# Fitting a nanobody to an antibiotic biosynthesis monooxygenase

The target is an antibiotic biosynthesis monooxygenase from Actinomycetes, possibly a single domain of it.

Target sequence: MIVRMWEATIAPGRYDEAVEWVRRDLVKRALFTAGCMAAEILVHEGSPASVVLLTRWDVAPVFAEGPPDGMFVRARAQHLQTLRPDIA

Starting nanobody: QVQLQESGGGLVQPGGSLRLSCSASGSTYSILIGGWYRQALGKQRELVANIDDDGNTLYIDSVKGRFTISRDNAKNMVYLQMNSLKPEDTAVYFCNAVSPADASPSLYLRYWGQGTQVTVSS

Co-folded model of the target and the binder:
């Protein structure tokens, strides 16, 4: 299981628009892609605000978020391996 | 919570057809994506087809032209029409659906049926 962590800093004044795009466009496109099993949206309502999309994959992701121009001041993605929780 | 029940599996000769049905119930939220996965004995579960709430579809190459996914939103049904069946299509077929979790709507989960066996054998 691979987790793709996509993190983006939201452009000033565009928080509601950015979150709506993540909820309605980005999440659907990710979950429609072969191998995507789950998605979770996390937000930080600071100055600057940010959003994180975590997606869980049973194969290596072949996916690009493709954010709209000007909606985010920066964005990045990284792939994480799940650590098996057998110490509990 | 979304609950899924498959039907329509069975034994069929090569070249035959089957229609799988999946009934979805129990969700506060609309089904965003419906789909079918399959798992052959000793193999990993693989995507077969997806359909989204706008009717867009995706098929793996090995079933294109033979299988058709569809949905009936009024009846909360997802279907897989399987034509020109081959022995390599033998597998357990799992209906699945993606929906926001009721208690945490920022979390989208893929829900699974129990599976229905499809066997293509002479």
């Amino acid at each position: 299981m691979i987790v793709r962590m996509w993190e983006a800093t939201i452009a000033p004044g565009r928080y509601d628009e950015a979150v709506e795009w993540v909820r309605r466009d980005l999440v659907k496109r990710a979950l429609f892609t072969a191998g995507c099993m789950a998605a979770e949206i996390l937000v930080h309502e600071g100055s600057p605000a940010s959003v994180v999309l975590l997606t869980r994959w049973d194969v290596a992701p072949v996916f690009a978020e493709g954010p709209p121009d000007g909606m985010f001041v920066r964005a990045r993605a990284q792939h994480l391996q799940t650590l098996r929780p057998d110490i509990a | 919570q979304v609950q899924l029940q498959e039907s329509g599996g069975g034994l069929v000769q090569p070249g035959g057809s089957l229609r799988l049905s999946c009934s979805a119930s129990g969700s506060t939220y609309s089904i965003l994506i419906g789909g079918w996965y399959r798992q052959a004995l000793g193999k990993q579960r693989e995507l077969v087809a997806n359909i989204d709430d706008d009717g867009n579809t995706l098929y793996i190459d090995s079933v294109k032209g033979r299988f058709t996914i569809s949905r009936d939103n009024a009846k909360n049904m997802v279907y897989l029409q399987m034509n020109s069946l081959k022995p390599e299509d033998t597998a357990v077929y799992f209906c699945n659906a993606v929906s926001p979790a009721d208690a945490s709507p920022s979390l989208y989960l893929r829900y699974w049926g129990q599976g229905t066996q499809v066997t293509v054998s002479s």

The target site combines a helical face (Arg23, Val27, Lys28, Leu31, Phe32), a loop (Ala34 to Cys36) and a strand (Met37 to Ile41). The nanobody's CDR1 and CDR2 loops meet the helix, while CDR3 follows the strand and reaches across to the helix. Numbering is sequential along each chain, with no antibody scheme.

All structures and binding outcomes here are computer predictions, judged by how a model scores the interface, and none is measured. Each step edits the incumbent, the best nanobody so far.

## Step 1

What happens if we change isoleucine 33 to phenylalanine, asparagine 56 to tryptophan and tyrosine 108 to phenylalanine?

Result: Predicted binding is greatly reduced. In the incumbent, Ile33 rests against target Leu31 and Phe32, Asn56 grazes Phe32, and Tyr108 hydrogen-bonds to the backbone of target Arg23. The variant cannot be placed reliably, so added bulk and the missing hydroxyl are only suspects.

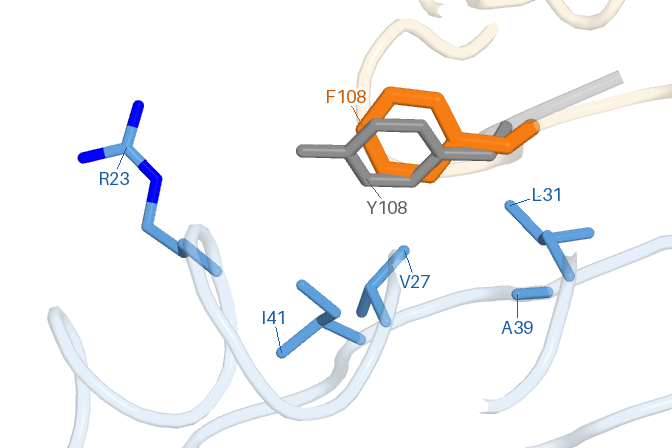
Tyrosine 108 to phenylalanine, with the old side chain gray, the new one orange, and target residues including Arg23, Val27 and Leu31 blue. Dashes in these pictures mark polar contacts in a single prediction; a bond that most other predictions lack is treated as absent in the text.

## Step 2

What about isoleucine 33 to leucine, threonine 57 to valine and leucine 107 to tyrosine?

Result: The variant is far inferior by the score. Ile33 and, marginally, Thr57 meet target Phe32, while Leu107 lies against target Glu40. No dependable complex emerges to show which edit matters.

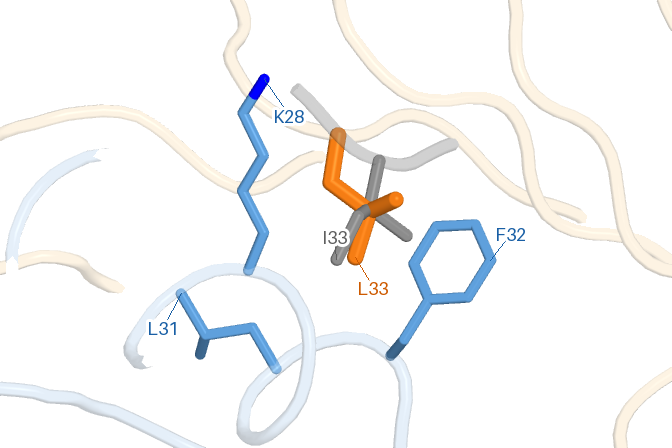
Isoleucine 33 to leucine, beside target Lys28, Leu31 and Phe32.

## Step 3

How does leucine 58 to lysine fare alone?

Result: It outperforms in silico and becomes the incumbent. Both side chains lean on target Phe32 from CDR2, so contacts do not explain the gain. Lysine's carbon chain may preserve the packing while its charged tip suits the solvent.

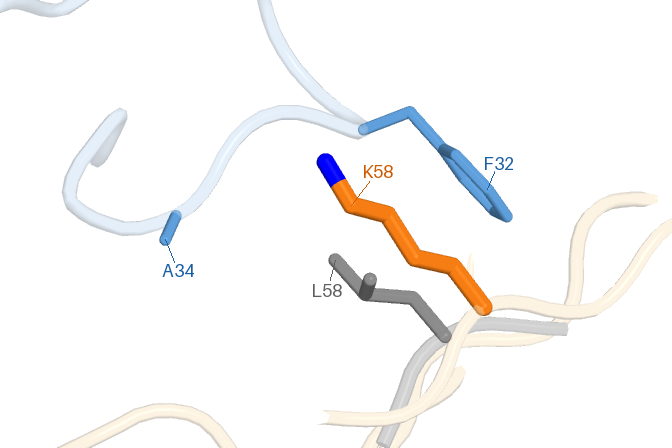
Leucine 58 to lysine, near target Phe32 and Ala34.

## Step 4

What follows from isoleucine 51 to glutamate with leucine 107 to phenylalanine?

Result: This is expected to be a weaker binder. Position 51 still skims target Phe32, and 107 still meets target Glu40. With those contacts unchanged, one possible cost is placing a charge where the nanobody had a hydrophobic residue.

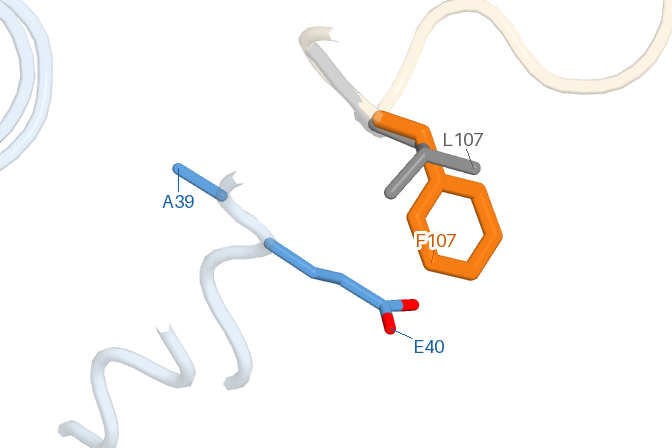
Leucine 107 to phenylalanine, beside target Ala39 and Glu40.

## Step 5

And isoleucine 51 to valine with arginine 110 to histidine?

Result: Predicted binding is reduced. Arg110 in CDR3 hydrogen-bonds to the target backbone at Leu31, Cys36 and Met37, whereas the shorter histidine keeps only the Cys36 bond. Val51 loses a faint contact, and binder Tyr37, Leu47 and Asn50 also lose interactions. A new salt bridge from binder Asp53 to target Arg24 apparently cannot compensate.

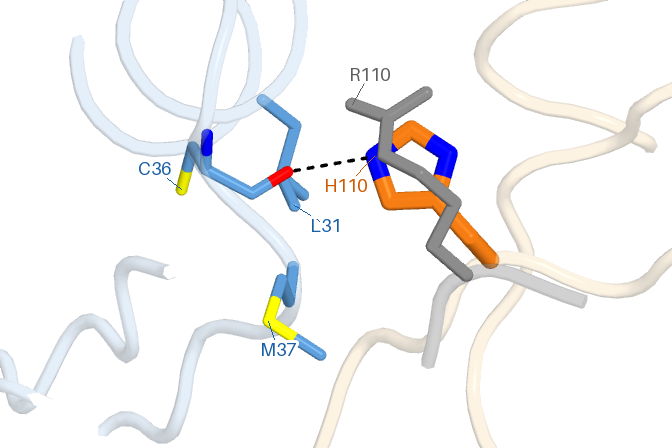
Arginine 110 to histidine, with target Leu31, Cys36 and Met37.

## Step 6

What comes of valine 98 to alanine and serine 106 to glycine?

Result: The pair is superior by the score and is carried forward. Ala98 keeps valine's contact with target Leu31. Ser106 only brushes the strand in the incumbent, but Gly106 forms a main-chain hydrogen bond with target Ile41. CDR3 may settle closer, though either edit could be responsible.

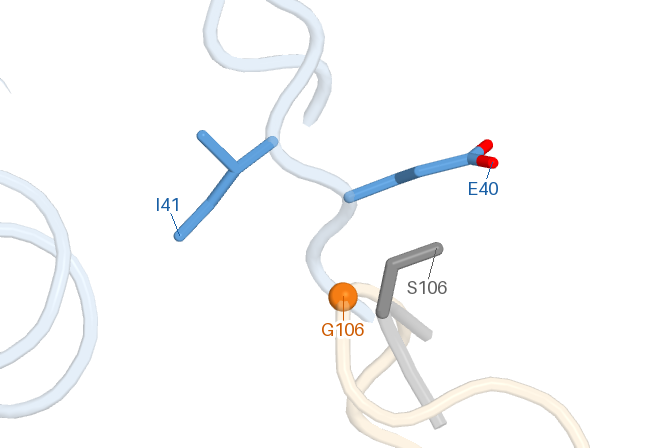
Serine 106 to glycine, near target Glu40 and Ile41.

## Step 7

Where do isoleucine 33 to valine and serine 104 to aspartate take us?

Result: Predicted binding is essentially unchanged, and the incumbent stays. Val33 still covers target Leu31 and Phe32. Ser104 has no lasting partner, while Asp104 brings its negative charge near target Glu40. The edits could be neutral or could offset each other.

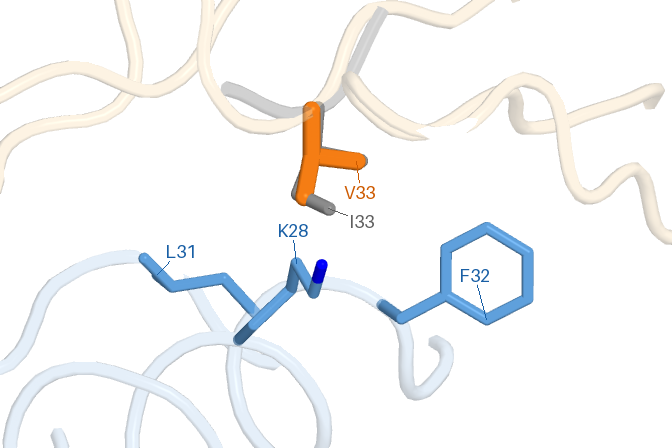
Isoleucine 33 to valine, beside target Lys28, Leu31 and Phe32.

## Step 8

What if we change aspartate 53 to alanine, aspartate 54 to tyrosine and leucine 107 to methionine?

Result: The design underperforms badly in silico. Both aspartates form salt bridges with target Lys28, and Asp53 also pairs with target Arg24 in this incumbent. All these bridges disappear. Met107 keeps the contact with target Glu40, so lost charge pairing is the likelier cause.

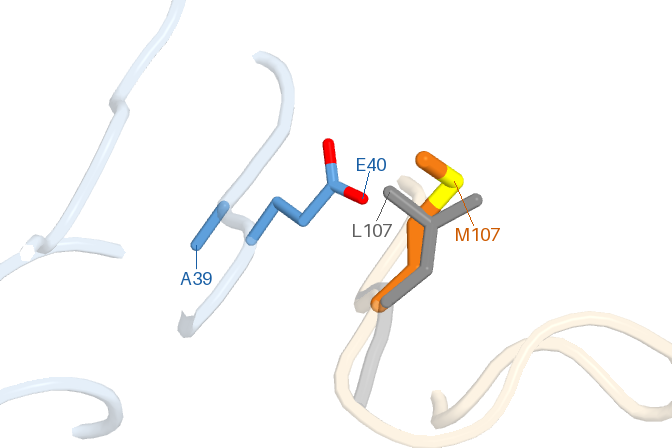
Leucine 107 to methionine, with target Ala39 and Glu40.

## Step 9

How about isoleucine 33 to valine with tyrosine 108 to tryptophan?

Result: This is expected to be a stronger binder, and both edits join the incumbent. Trp108 retains tyrosine's packing against target Val27 and Leu31 and its main-chain bond to Ala39, and now also presses against target Arg23, Ala39 and Ile41. Val33 keeps the same partners. The larger ring plausibly fills the space between helix and strand, although it is not tested alone.

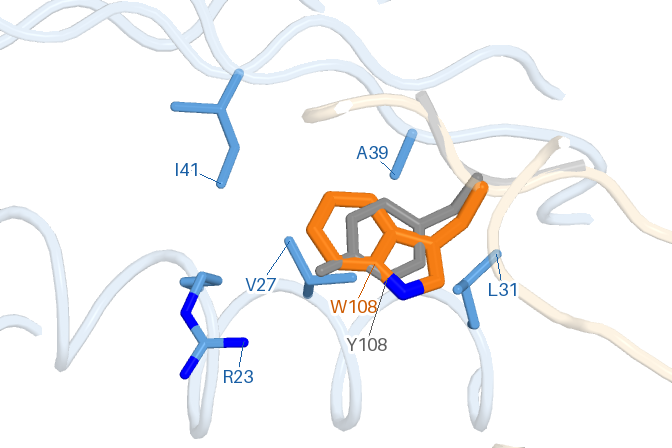
Tyrosine 108 to tryptophan, among target Arg23, Val27, Leu31, Ala39 and Ile41.

## Step 10

What do asparagine 56 to isoleucine, proline 105 to isoleucine and glycine 106 to serine do together?

Result: Predicted binding is improved, and all three are kept. Pro105 has no stable contact, but the backbone of Ile105 hydrogen-bonds to target Arg23, perhaps because removing proline's ring lets the loop adjust. Position 56 still only grazes target Phe32. Ser106 retains the bond to target Ile41, which therefore does not require glycine.

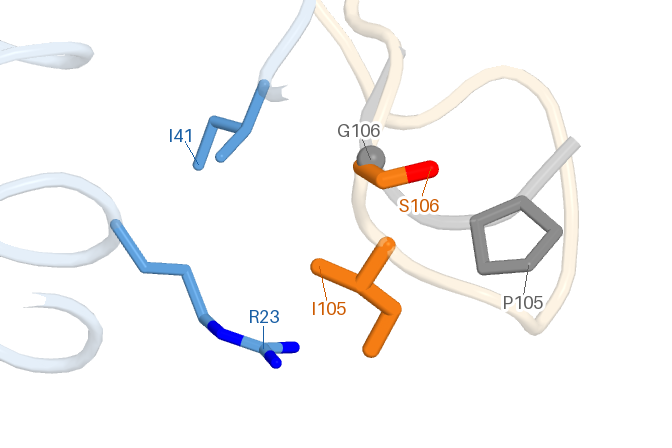
Glycine 106 to serine and proline 105 to isoleucine, near target Arg23 and Ile41.

## Step 11

What does arginine 110 to phenylalanine do by itself?

Result: By the score, it is far inferior. The ring lies against target Leu31, Cys36 and Met37 and the main-chain bond survives, but arginine's side-chain hydrogen bonds vanish. Binder Tyr37 and Trp112 also lose contacts with target Gly35 and Met37, respectively. Packing seems a poor substitute for donors that satisfy backbone carbonyls.

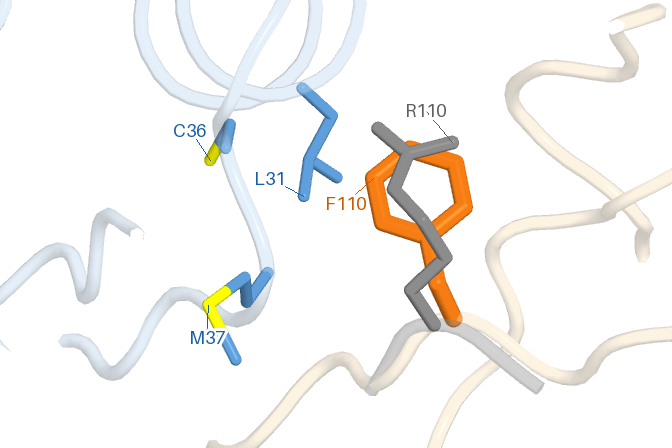
Arginine 110 to phenylalanine, beside target Leu31, Cys36 and Met37.

## Step 12

What should we expect from aspartate 52 to phenylalanine, proline 100 to leucine and tryptophan 108 to tyrosine?

Result: A much weaker binder is predicted. Phe52 touches target Phe32 but forfeits the salt bridge to target Lys28, and Tyr108 covers less of the site than tryptophan. Position 100 makes no steady contact either way. Other contacts shift in both directions, but those two losses probably dominate.

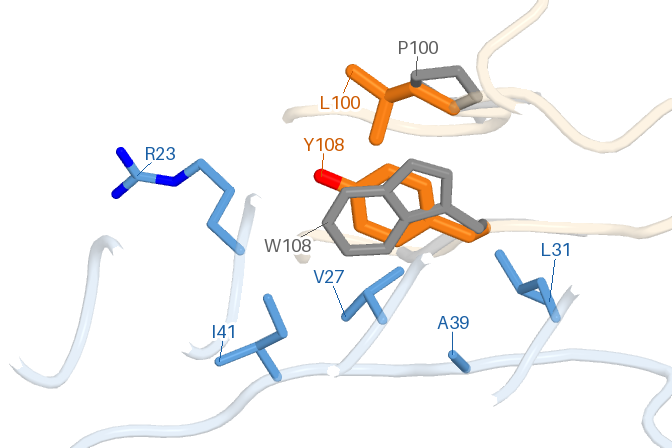
Tryptophan 108 to tyrosine and proline 100 to leucine, with target residues including Val27, Leu31 and Ala39.

## Step 13

How does the single edit threonine 57 to asparagine turn out?

Result: Predicted binding is sharply reduced. Thr57 hardly reaches target Phe32, yet the variant has no reliable placement. Contacts do not explain this, though threonine may help shape CDR2.

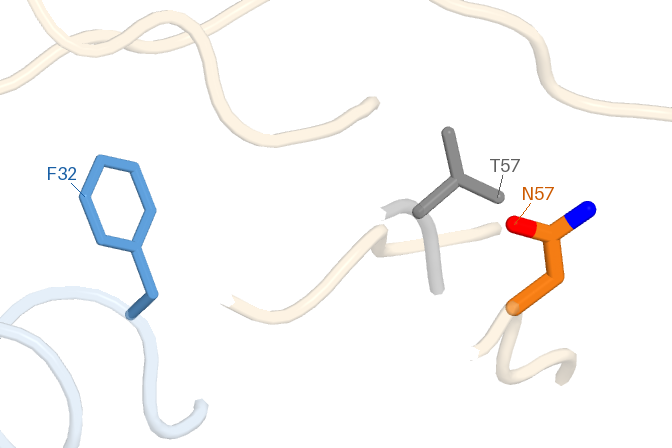
Threonine 57 to asparagine, near target Phe32.

## Step 14

What about aspartate 52 to threonine with leucine 107 to glycine?

Result: In silico, the pair underperforms heavily. Thr52 still touches target Lys28 and Phe32 but has no charge for a salt bridge. Gly107 scarcely meets target Glu40, and binder Tyr37, Ile105 and Ser106 lose hydrogen bonds, possibly in part because glycine loosens CDR3.

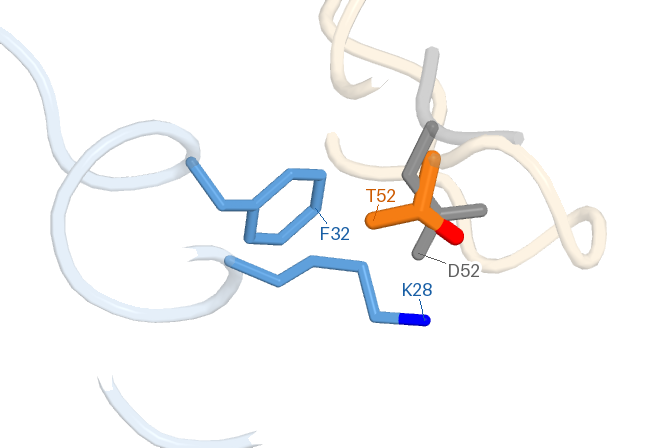
Aspartate 52 to threonine, beside target Lys28 and Phe32.

## Step 15

Where do leucine 32 to methionine and tryptophan 108 to leucine lead?

Result: The variant is expected to be a far weaker binder. Met32 keeps the contact with target Lys28, but Leu108 holds only target Ala39, and binder positions 105 and 106 lose their hydrogen bonds. Leucine appears too small to span strand and helix.

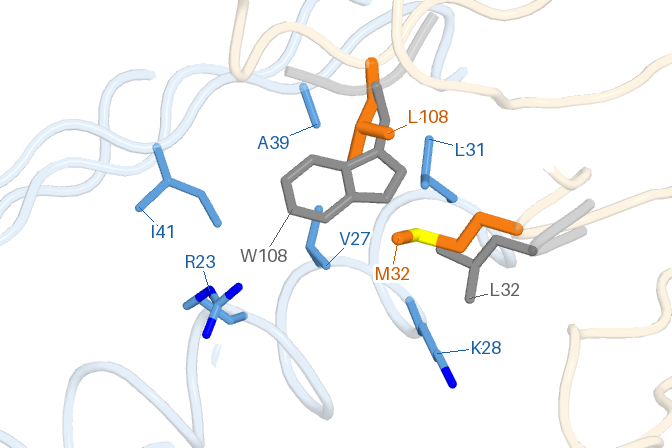
Tryptophan 108 to leucine and leucine 32 to methionine, with target residues including Val27, Lys28 and Ala39.

## Step 16

What if we combine leucine 32 to phenylalanine, valine 33 to isoleucine and isoleucine 105 to phenylalanine?

Result: The combination is inferior by the score. Binder position 32 lets go of target Lys28 as Ile33 picks it up, and Phe105 loses the bond to target Arg23. Unedited Trp108 stops packing against target Arg23, Ala39 and Ile41, suggesting that the extra bulk shifts the fit.

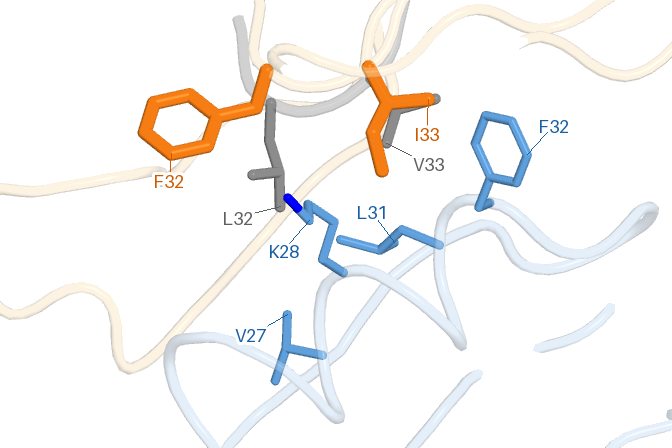
Valine 33 to isoleucine and leucine 32 to phenylalanine, near target Val27, Lys28, Leu31 and Phe32.

## Step 17

How do aspartate 53 to arginine and serine 106 to aspartate fare?

Result: They underperform in silico. Asp106 keeps the main-chain bond to target Ile41 and adds a salt bridge with target Arg23, but Arg53 loses the bridge to target Lys28 and may be repelled by it. That loss seems to outweigh the gain.

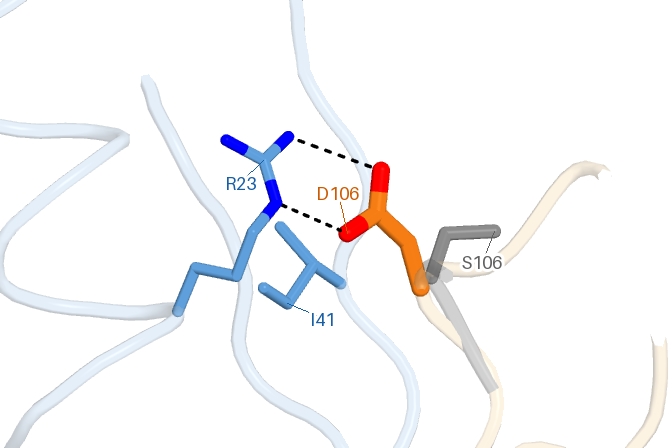
Serine 106 to aspartate, beside target Arg23 and Ile41.

## Step 18

What happens with leucine 32 to tryptophan, tryptophan 108 to methionine and arginine 110 to leucine?

Result: Predicted binding is greatly reduced. The edits add bulk beside target Lys28 and remove both the ring spanning helix and strand and arginine's hydrogen-bond donors. Without a trustworthy complex, their effects cannot be traced.

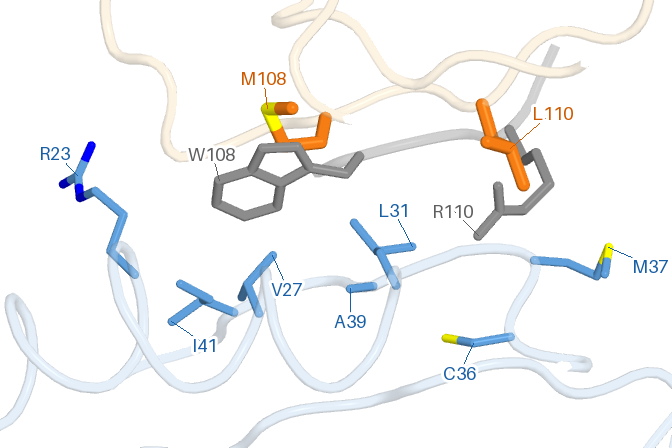
Tryptophan 108 to methionine and arginine 110 to leucine, overlaid on the incumbent's pose, with target residues including Val27, Leu31, Cys36 and Met37.

## What this target wants

The best design comes from step 10 and is far superior to the start by the score. It differs at Val33, Ile56, Lys58, Ala98, Ile105 and Trp108.

Final sequence: QVQLQESGGGLVQPGGSLRLSCSASGSTYSILVGGWYRQALGKQRELVANIDDDGITKYIDSVKGRFTISRDNAKNMVYLQMNSLKPEDTAVYFCNAASPADASISLWLRYWGQGTQVTVSS

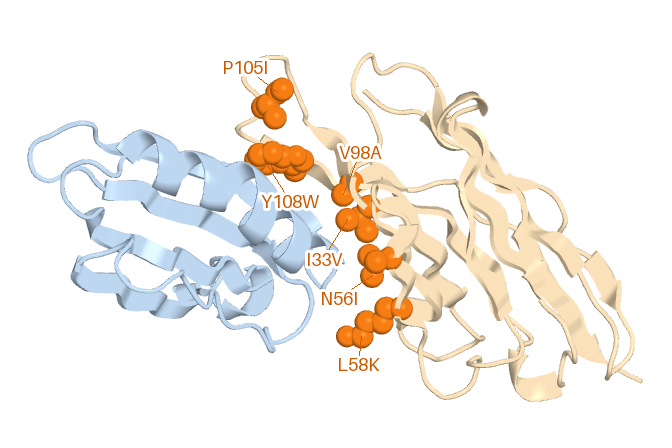
The final complex, with the target pale blue, the binder pale orange and side chains that differ from the start as orange spheres.

In CDR3, the predictions favor a large aromatic at 108, with tryptophan the best tried, and arginine at 110 to donate hydrogen bonds to the target backbone. The main chain at 106, 108 and 110 pairs with the target strand, while that of 105 bonds to target Arg23.

On the helix, they favor aspartates at binder positions 52 to 54 around target Lys28, modest hydrophobic side chains at 32, 33 and 98, and lysine over leucine at 58, beside target Phe32.

Single edits argue against phenylalanine at 110 and asparagine at 57. Combined edits, less decisively, argue against removing the CDR2 aspartates, shrinking 108, or crowding binder positions 32 and 33 with aromatic rings.